Nanobody substitutions against a Bacillus group-specific protein

Target, the group-specific protein from Bacillus: MPKKKIEDFLTDSEKEELIENYKCLREARTKREANHFGEVVNHLLNKAKKRIIEDAGIPDENAATIQTKRKALF

Starting nanobody, numbered sequentially along its chain: EVQLVESGGGLVQAGGSLRLSCAASGSISDILDVGWYRQAPGKQRVVVASILINGSIEYSNSVKGRFTISRDNAKNTVYLQMNSLKPEDTAVYYCWLFKYPFDGYWGQGTQVTVSS

All structures and binding changes here are computed, and none has been checked by experiment.

What happens when the binder changes aspartate 30 to glutamate, phenylalanine 102 to tyrosine and aspartate 103 to leucine? Predicted binding is greatly reduced, with no reliable pose. In the starting design, CDR1's Asp30 forms a salt bridge with target Arg26, while CDR3's Phe102 lies against target Glu7, Leu10, Lys15, Leu18 and Ile19 and Asp103 grazes target Ile6. A hydroxyl may fit poorly at 102, but no substitution is tested alone. The starting design remains the parent, the best so far.

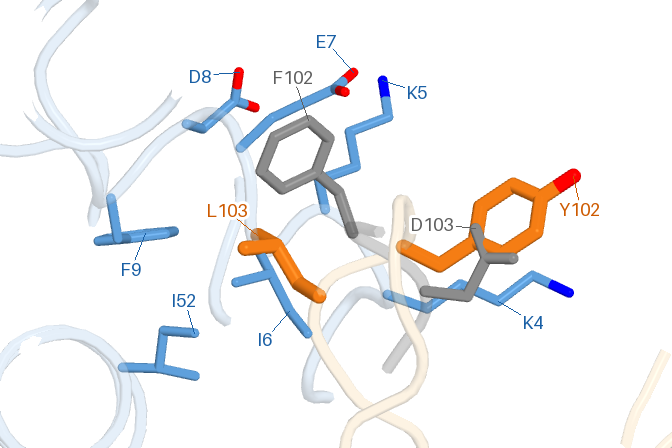
Phenylalanine 102 to tyrosine and aspartate 103 to leucine, laid onto the parent's pose near target Ile6 and Glu7, with old side chains gray, new ones orange and target residues blue. Throughout, dashed lines are the polar contacts of just the one model drawn; some don't hold up in repeat predictions, and the text doesn't count them.

How does the parent respond to leucine 32 to lysine, tyrosine 100 to leucine and glycine 104 to leucine? The variant is predicted to bind far more weakly, and its placement is uncertain. The parent's Leu32 (CDR1) and Tyr100 (CDR3) both rest on target Tyr22, with Leu32 also reaching target Leu45. Adding charge and removing a ring could spoil this greasy patch. Binder Gly104 makes only glancing contact.

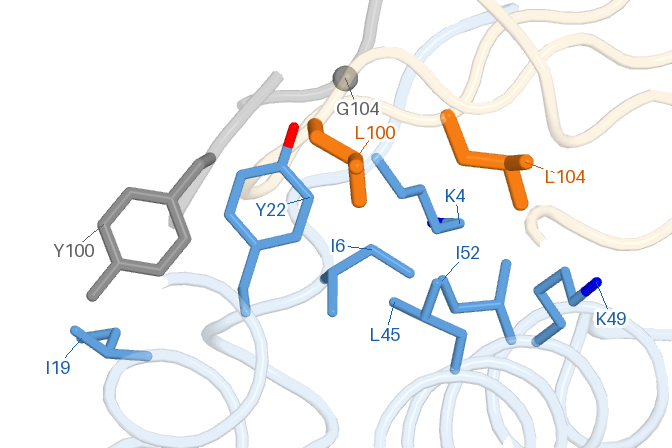
Glycine 104 to leucine and tyrosine 100 to leucine, with target Lys4, Ile6, Ile19 and Tyr22.

What about aspartate 33 to glutamate in CDR1, with leucine 52 to aspartate in CDR2? Predicted affinity is lower. Binder Glu33 keeps the salt bridge to target Lys49, and Asp52 adds a hydrogen bond to target Asn42. However, the pose shifts and framework Arg45 and Val47 lose hydrogen bonds to target Ile53 and Glu54, which may outweigh the gain.

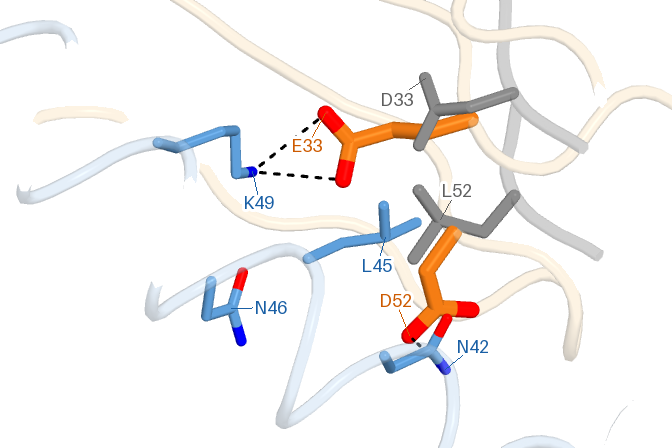
Aspartate 33 to glutamate and leucine 52 to aspartate, with target Asn42 and Lys49.

What follows from serine 56 to histidine, phenylalanine 102 to lysine and tyrosine 105 to aspartate? The combination is predicted to be very damaging and yields no dependable pose. The parent's Ser56 (CDR2) only brushes the target and Tyr105 (CDR3) has no steady contact, so suspicion falls on replacing the Phe102 ring with a charge beside target leucines and Lys15.

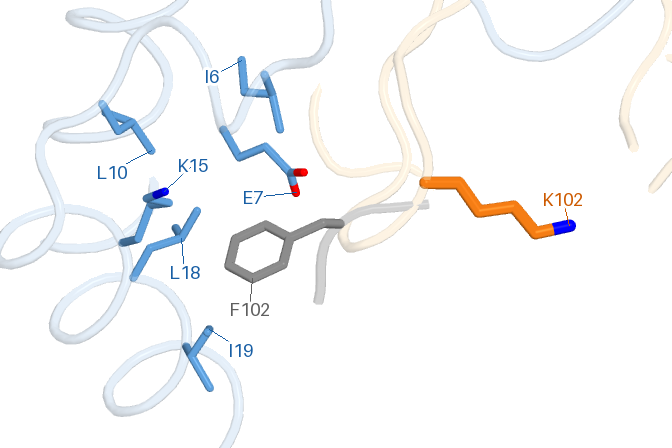
Phenylalanine 102 to lysine, with target Leu10, Lys15, Leu18 and Ile19.

How do aspartate 33 to threonine and phenylalanine 98 to isoleucine fare? Predicted binding is reduced. Binder Thr33 touches target Leu45 but cannot form the salt bridge to Lys49. In CDR3, Ile98 keeps target Ile6 and trades Lys49 for Leu45. Leaving that lysine without its acidic partner is a plausible cost.

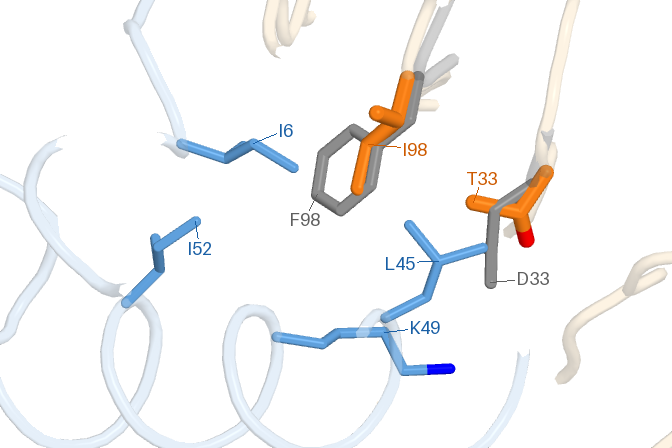
Phenylalanine 98 to isoleucine and aspartate 33 to threonine, with target Ile6, Leu45 and Lys49.

What is the effect of leucine 32 to arginine with leucine 52 to threonine? Predicted affinity is much lower, and no convincing complex emerges. As with lysine, a positive charge replaces the binder leucine that covered target Tyr22 and Leu45. Shrinking binder Leu52, which lay against target Asn42, may also contribute.

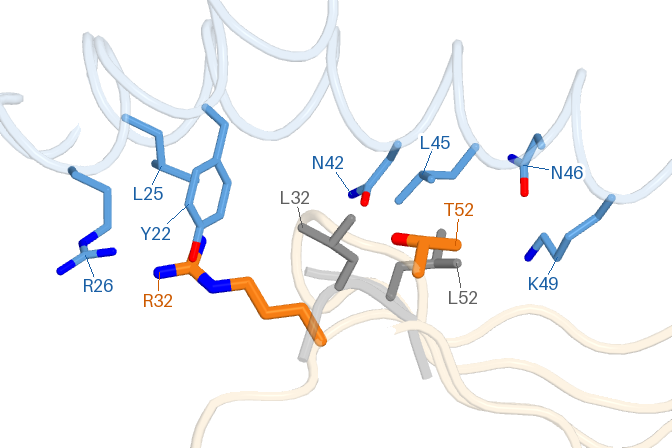
Leucine 32 to arginine and leucine 52 to threonine, laid onto the parent's pose near target Tyr22, Asn42 and Leu45.

Where do aspartate 30 to asparagine and leucine 52 to phenylalanine lead? This variant is predicted to bind more weakly. Neutral Asn30 gives up the salt bridge to target Arg26 and the hydrogen bond to Tyr22. Binder Phe52 spreads over target Asn42, Leu45 and Asn46, but its neighbor Ile53 loses target Gly38, Val41 and a backbone hydrogen bond to Asn42, perhaps displaced by the ring.

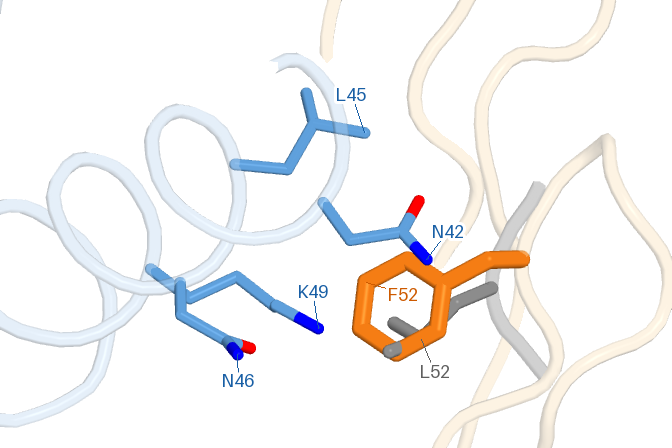
Leucine 52 to phenylalanine, with target Asn42, Leu45 and Asn46.

And aspartate 30 to histidine with leucine 52 to isoleucine? The pair is predicted to be strongly damaging. Binder His30 still hydrogen-bonds to target Tyr22 and Ile52 still meets Asn42, but the Arg26 salt bridge is gone. The binder also moves, taking framework Tyr37 and Arg45 off target Ile53. Both neutral replacements suggest that charge matters at binder position 30.

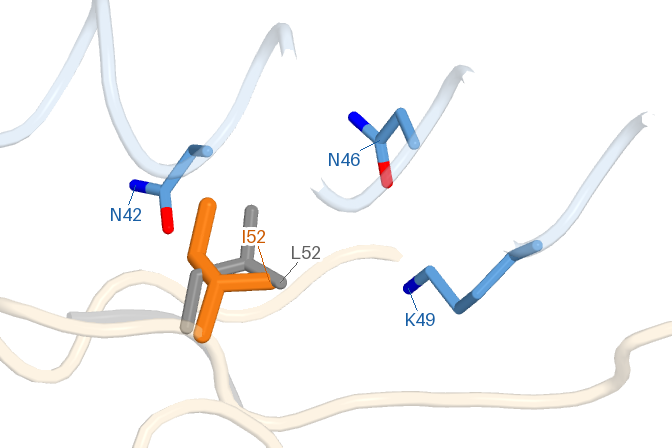
Leucine 52 to isoleucine, with target Asn42, Asn46 and Lys49.

What comes of leucine 52 to aspartate, isoleucine 57 to leucine and glycine 104 to glutamate? Predicted binding is improved, and this variant becomes the parent. In a shifted pose, binder Glu104 lies against target Lys5 and Ile6 and hydrogen-bonds to the Ile6 backbone, where glycine hardly touched. Asp52 again bonds to target Asn42, while Leu57 (CDR2), like the isoleucine, has no steady contact. Since Asp52 also appeared in a losing variant, Glu104 is the likelier contributor, though it is not isolated.

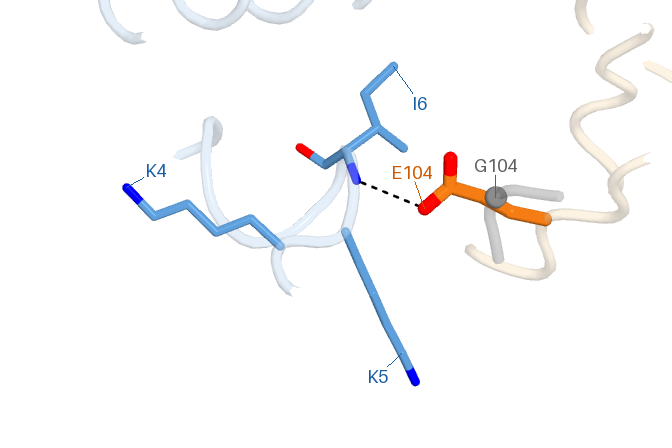
Glycine 104 to glutamate, with target Lys4, Lys5 and Ile6.

How does this parent take aspartate 30 to glutamate, asparagine 54 to serine and glutamate 58 to glutamine? Predicted affinity is higher, so all three carry forward into a new parent. Binder Glu30 loses the hydrogen bond to target Tyr22 but preserves the Arg26 salt bridge. As the pose adjusts, CDR2's Ser54 trades contact with target Gly38 for a hydrogen bond to Asn42, and Gln58 settles against target Asn46 and Thr65. Either could help.

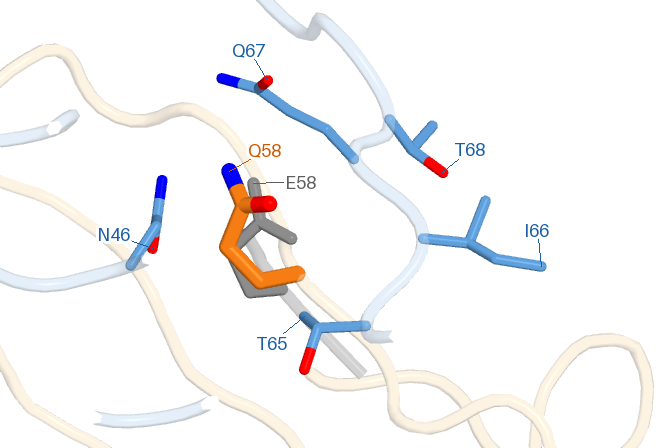
Glutamate 58 to glutamine, with target Asn46 and Thr65.

What do leucine 32 to lysine, serine 54 to leucine and glycine 55 to leucine do? Predicted binding is sharply reduced, without a trustworthy pose. Charge again replaces the parent's Leu32, now against target Tyr22 and Val41. A leucine side chain cannot make Ser54's hydrogen bond to target Asn42, and replacing Gly55 may strain CDR2.

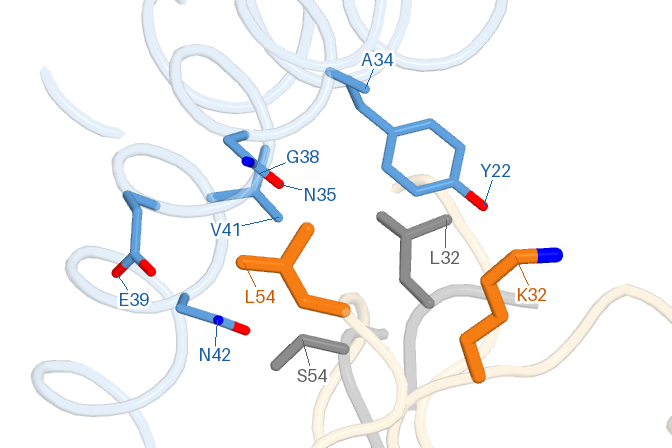
Serine 54 to leucine and leucine 32 to lysine, with target Tyr22, Val41 and Asn42.

What if the substitutions are tyrosine 59 to serine, phenylalanine 102 to leucine and glutamate 104 to aspartate? Predicted affinity is far lower. Binder Asp104 keeps the glutamate's contacts, and position 59 in CDR2 is marginal before and after. Leu102 retains target Lys15 and Ile19 but loses Glu7 and Leu18, suggesting that hydrophobicity without phenylalanine's broad ring is insufficient.

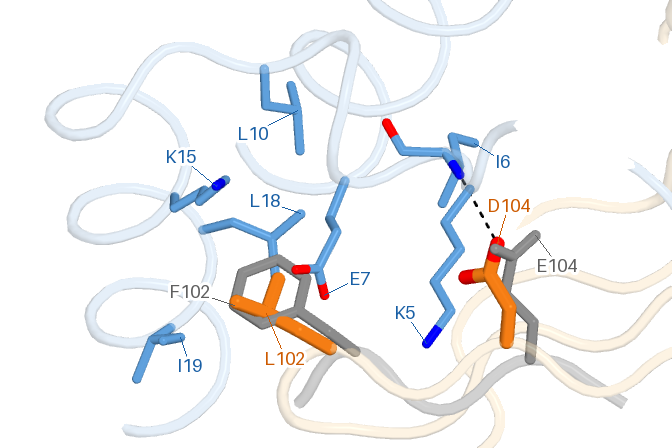
Phenylalanine 102 to leucine and glutamate 104 to aspartate, with target Ile6, Glu7, Lys15, Leu18 and Ile19.

What results from aspartate 33 to glutamate with serine 54 to asparagine? The pair is predicted to be advantageous, and the variant becomes the parent. Binder Glu33 leaves target Leu45 but keeps the Lys49 salt bridge. The restored Asn54 gives up target Asn42, touches Gly38, and hydrogen-bonds to Glu39 and the Asn35 backbone. The shifted pose also brings binder Phe102 onto target Leu10. These gains may offset binder Asp52 now sitting near the like-charged target Glu39.

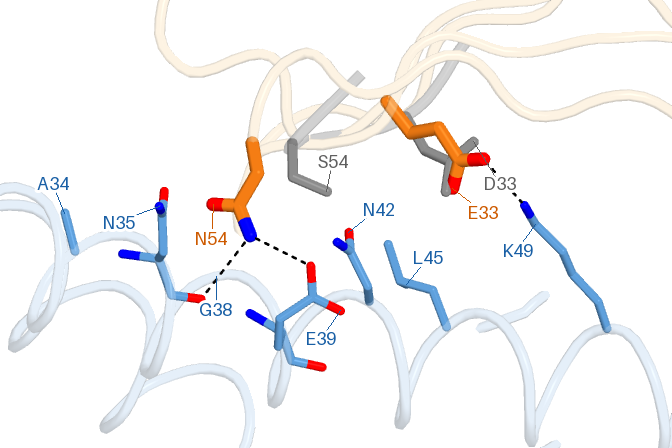
Serine 54 to asparagine and aspartate 33 to glutamate, with target Asn35, Gly38, Glu39 and Lys49.

How do leucine 32 to tryptophan, aspartate 52 to leucine and glutamate 104 to leucine compare with this parent? The variant is predicted to bind much more weakly and cannot be placed with confidence. The new leucine side chains cannot hydrogen-bond to target Asn42 or the Ile6 backbone as the acids did, and tryptophan may be too bulky beside target Tyr22.

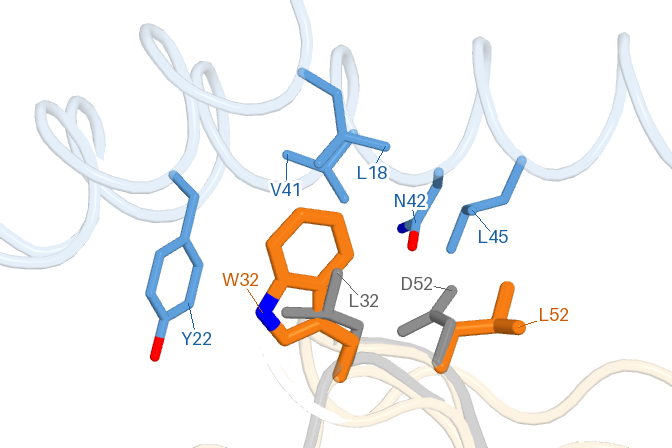
Leucine 32 to tryptophan and aspartate 52 to leucine, laid onto the parent's pose near target Tyr22 and Asn42.

What happens with leucine 32 to phenylalanine, aspartate 52 to asparagine and tyrosine 100 to histidine? Predicted binding is reduced. Binder Phe32 keeps target Tyr22 and adds Leu18. Asn52 removes the like-charge pairing with target Glu39 but loses the Asn42 hydrogen bond. His100 no longer reaches target Ile19, and Phe102 slips off Leu10 as the pose moves. The losses seem to dominate.

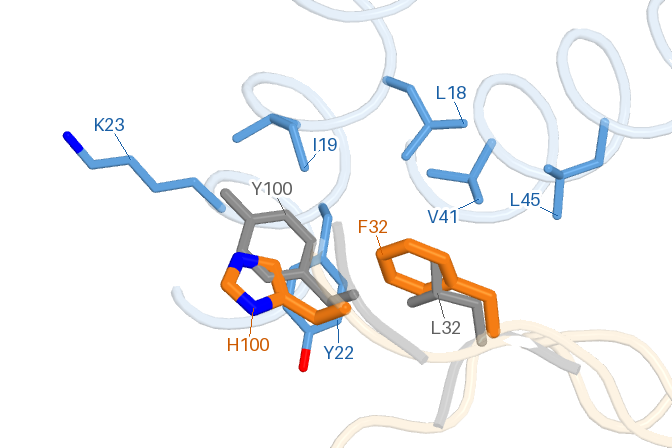
Leucine 32 to phenylalanine and tyrosine 100 to histidine, with target Leu18, Ile19 and Tyr22.

What about isoleucine 53 to leucine, tyrosine 100 to methionine and glutamate 104 to aspartate? Together they are predicted to be severely damaging, leaving the pose unresolved. The parent's Ile53 (CDR2) nestles among target Tyr22, Leu25, Gly38 and Val41, where leucine's different branching may fit badly. Methionine removes the ring lying on target Ile19 and Tyr22, and aspartate shortens the acid beside Ile6. Their shares cannot be separated.

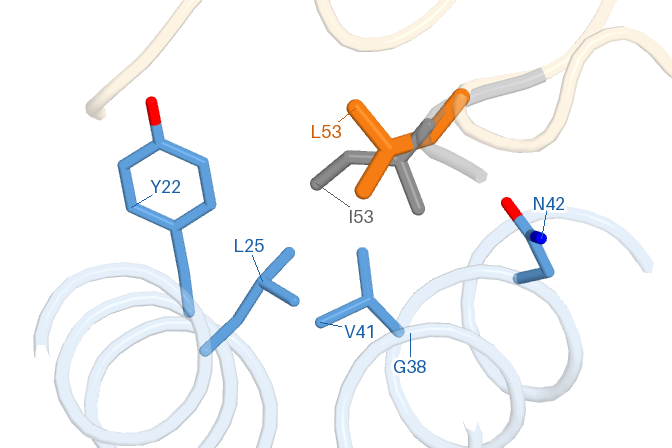
Isoleucine 53 to leucine, with target Tyr22, Leu25, Gly38 and Val41.

The best design is thus the standing parent, carrying Glu30, Glu33, Asp52, Leu57, Gln58 and Glu104. It has a confidently modelled interface and is predicted to bind far more tightly than the start.

Its sequence is: EVQLVESGGGLVQAGGSLRLSCAASGSISEILEVGWYRQAPGKQRVVVASIDINGSLQYSNSVKGRFTISRDNAKNTVYLQMNSLKPEDTAVYYCWLFKYPFDEYWGQGTQVTVSS

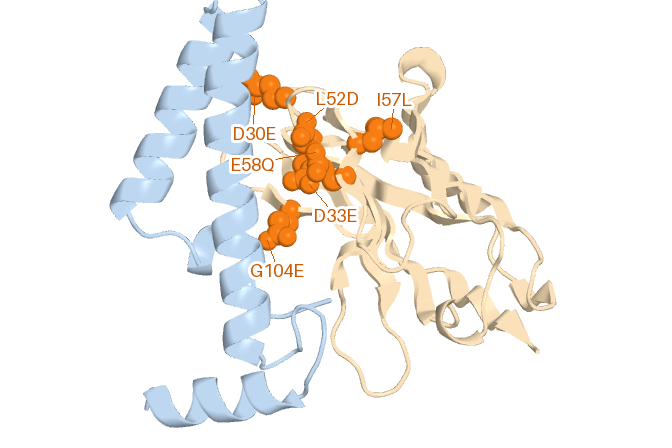
The final complex, with the target pale blue, the binder pale orange and side chains that differ from the start as orange spheres.

Although every variant combines substitutions, the predictions favor a consistent hydrophobic core: binder Phe102 against target Leu10, Leu18 and Ile19, binder Leu32, Ile53 and Tyr100 around target Tyr22, and binder Trp96 and Phe98 on target Ile6. Around it, they favor acids at binder positions 30 and 33 for target Arg26 and Lys49, and hydrogen-bonding side chains: Asp52 for target Asn42, Asn54 for target Asn35 and Glu39, and Glu104 for the target's Ile6 backbone. They argue against positive charge or large rings at binder position 32, neutralizing 30 or 33, and replacing Tyr100 or Phe102, even with similar residues.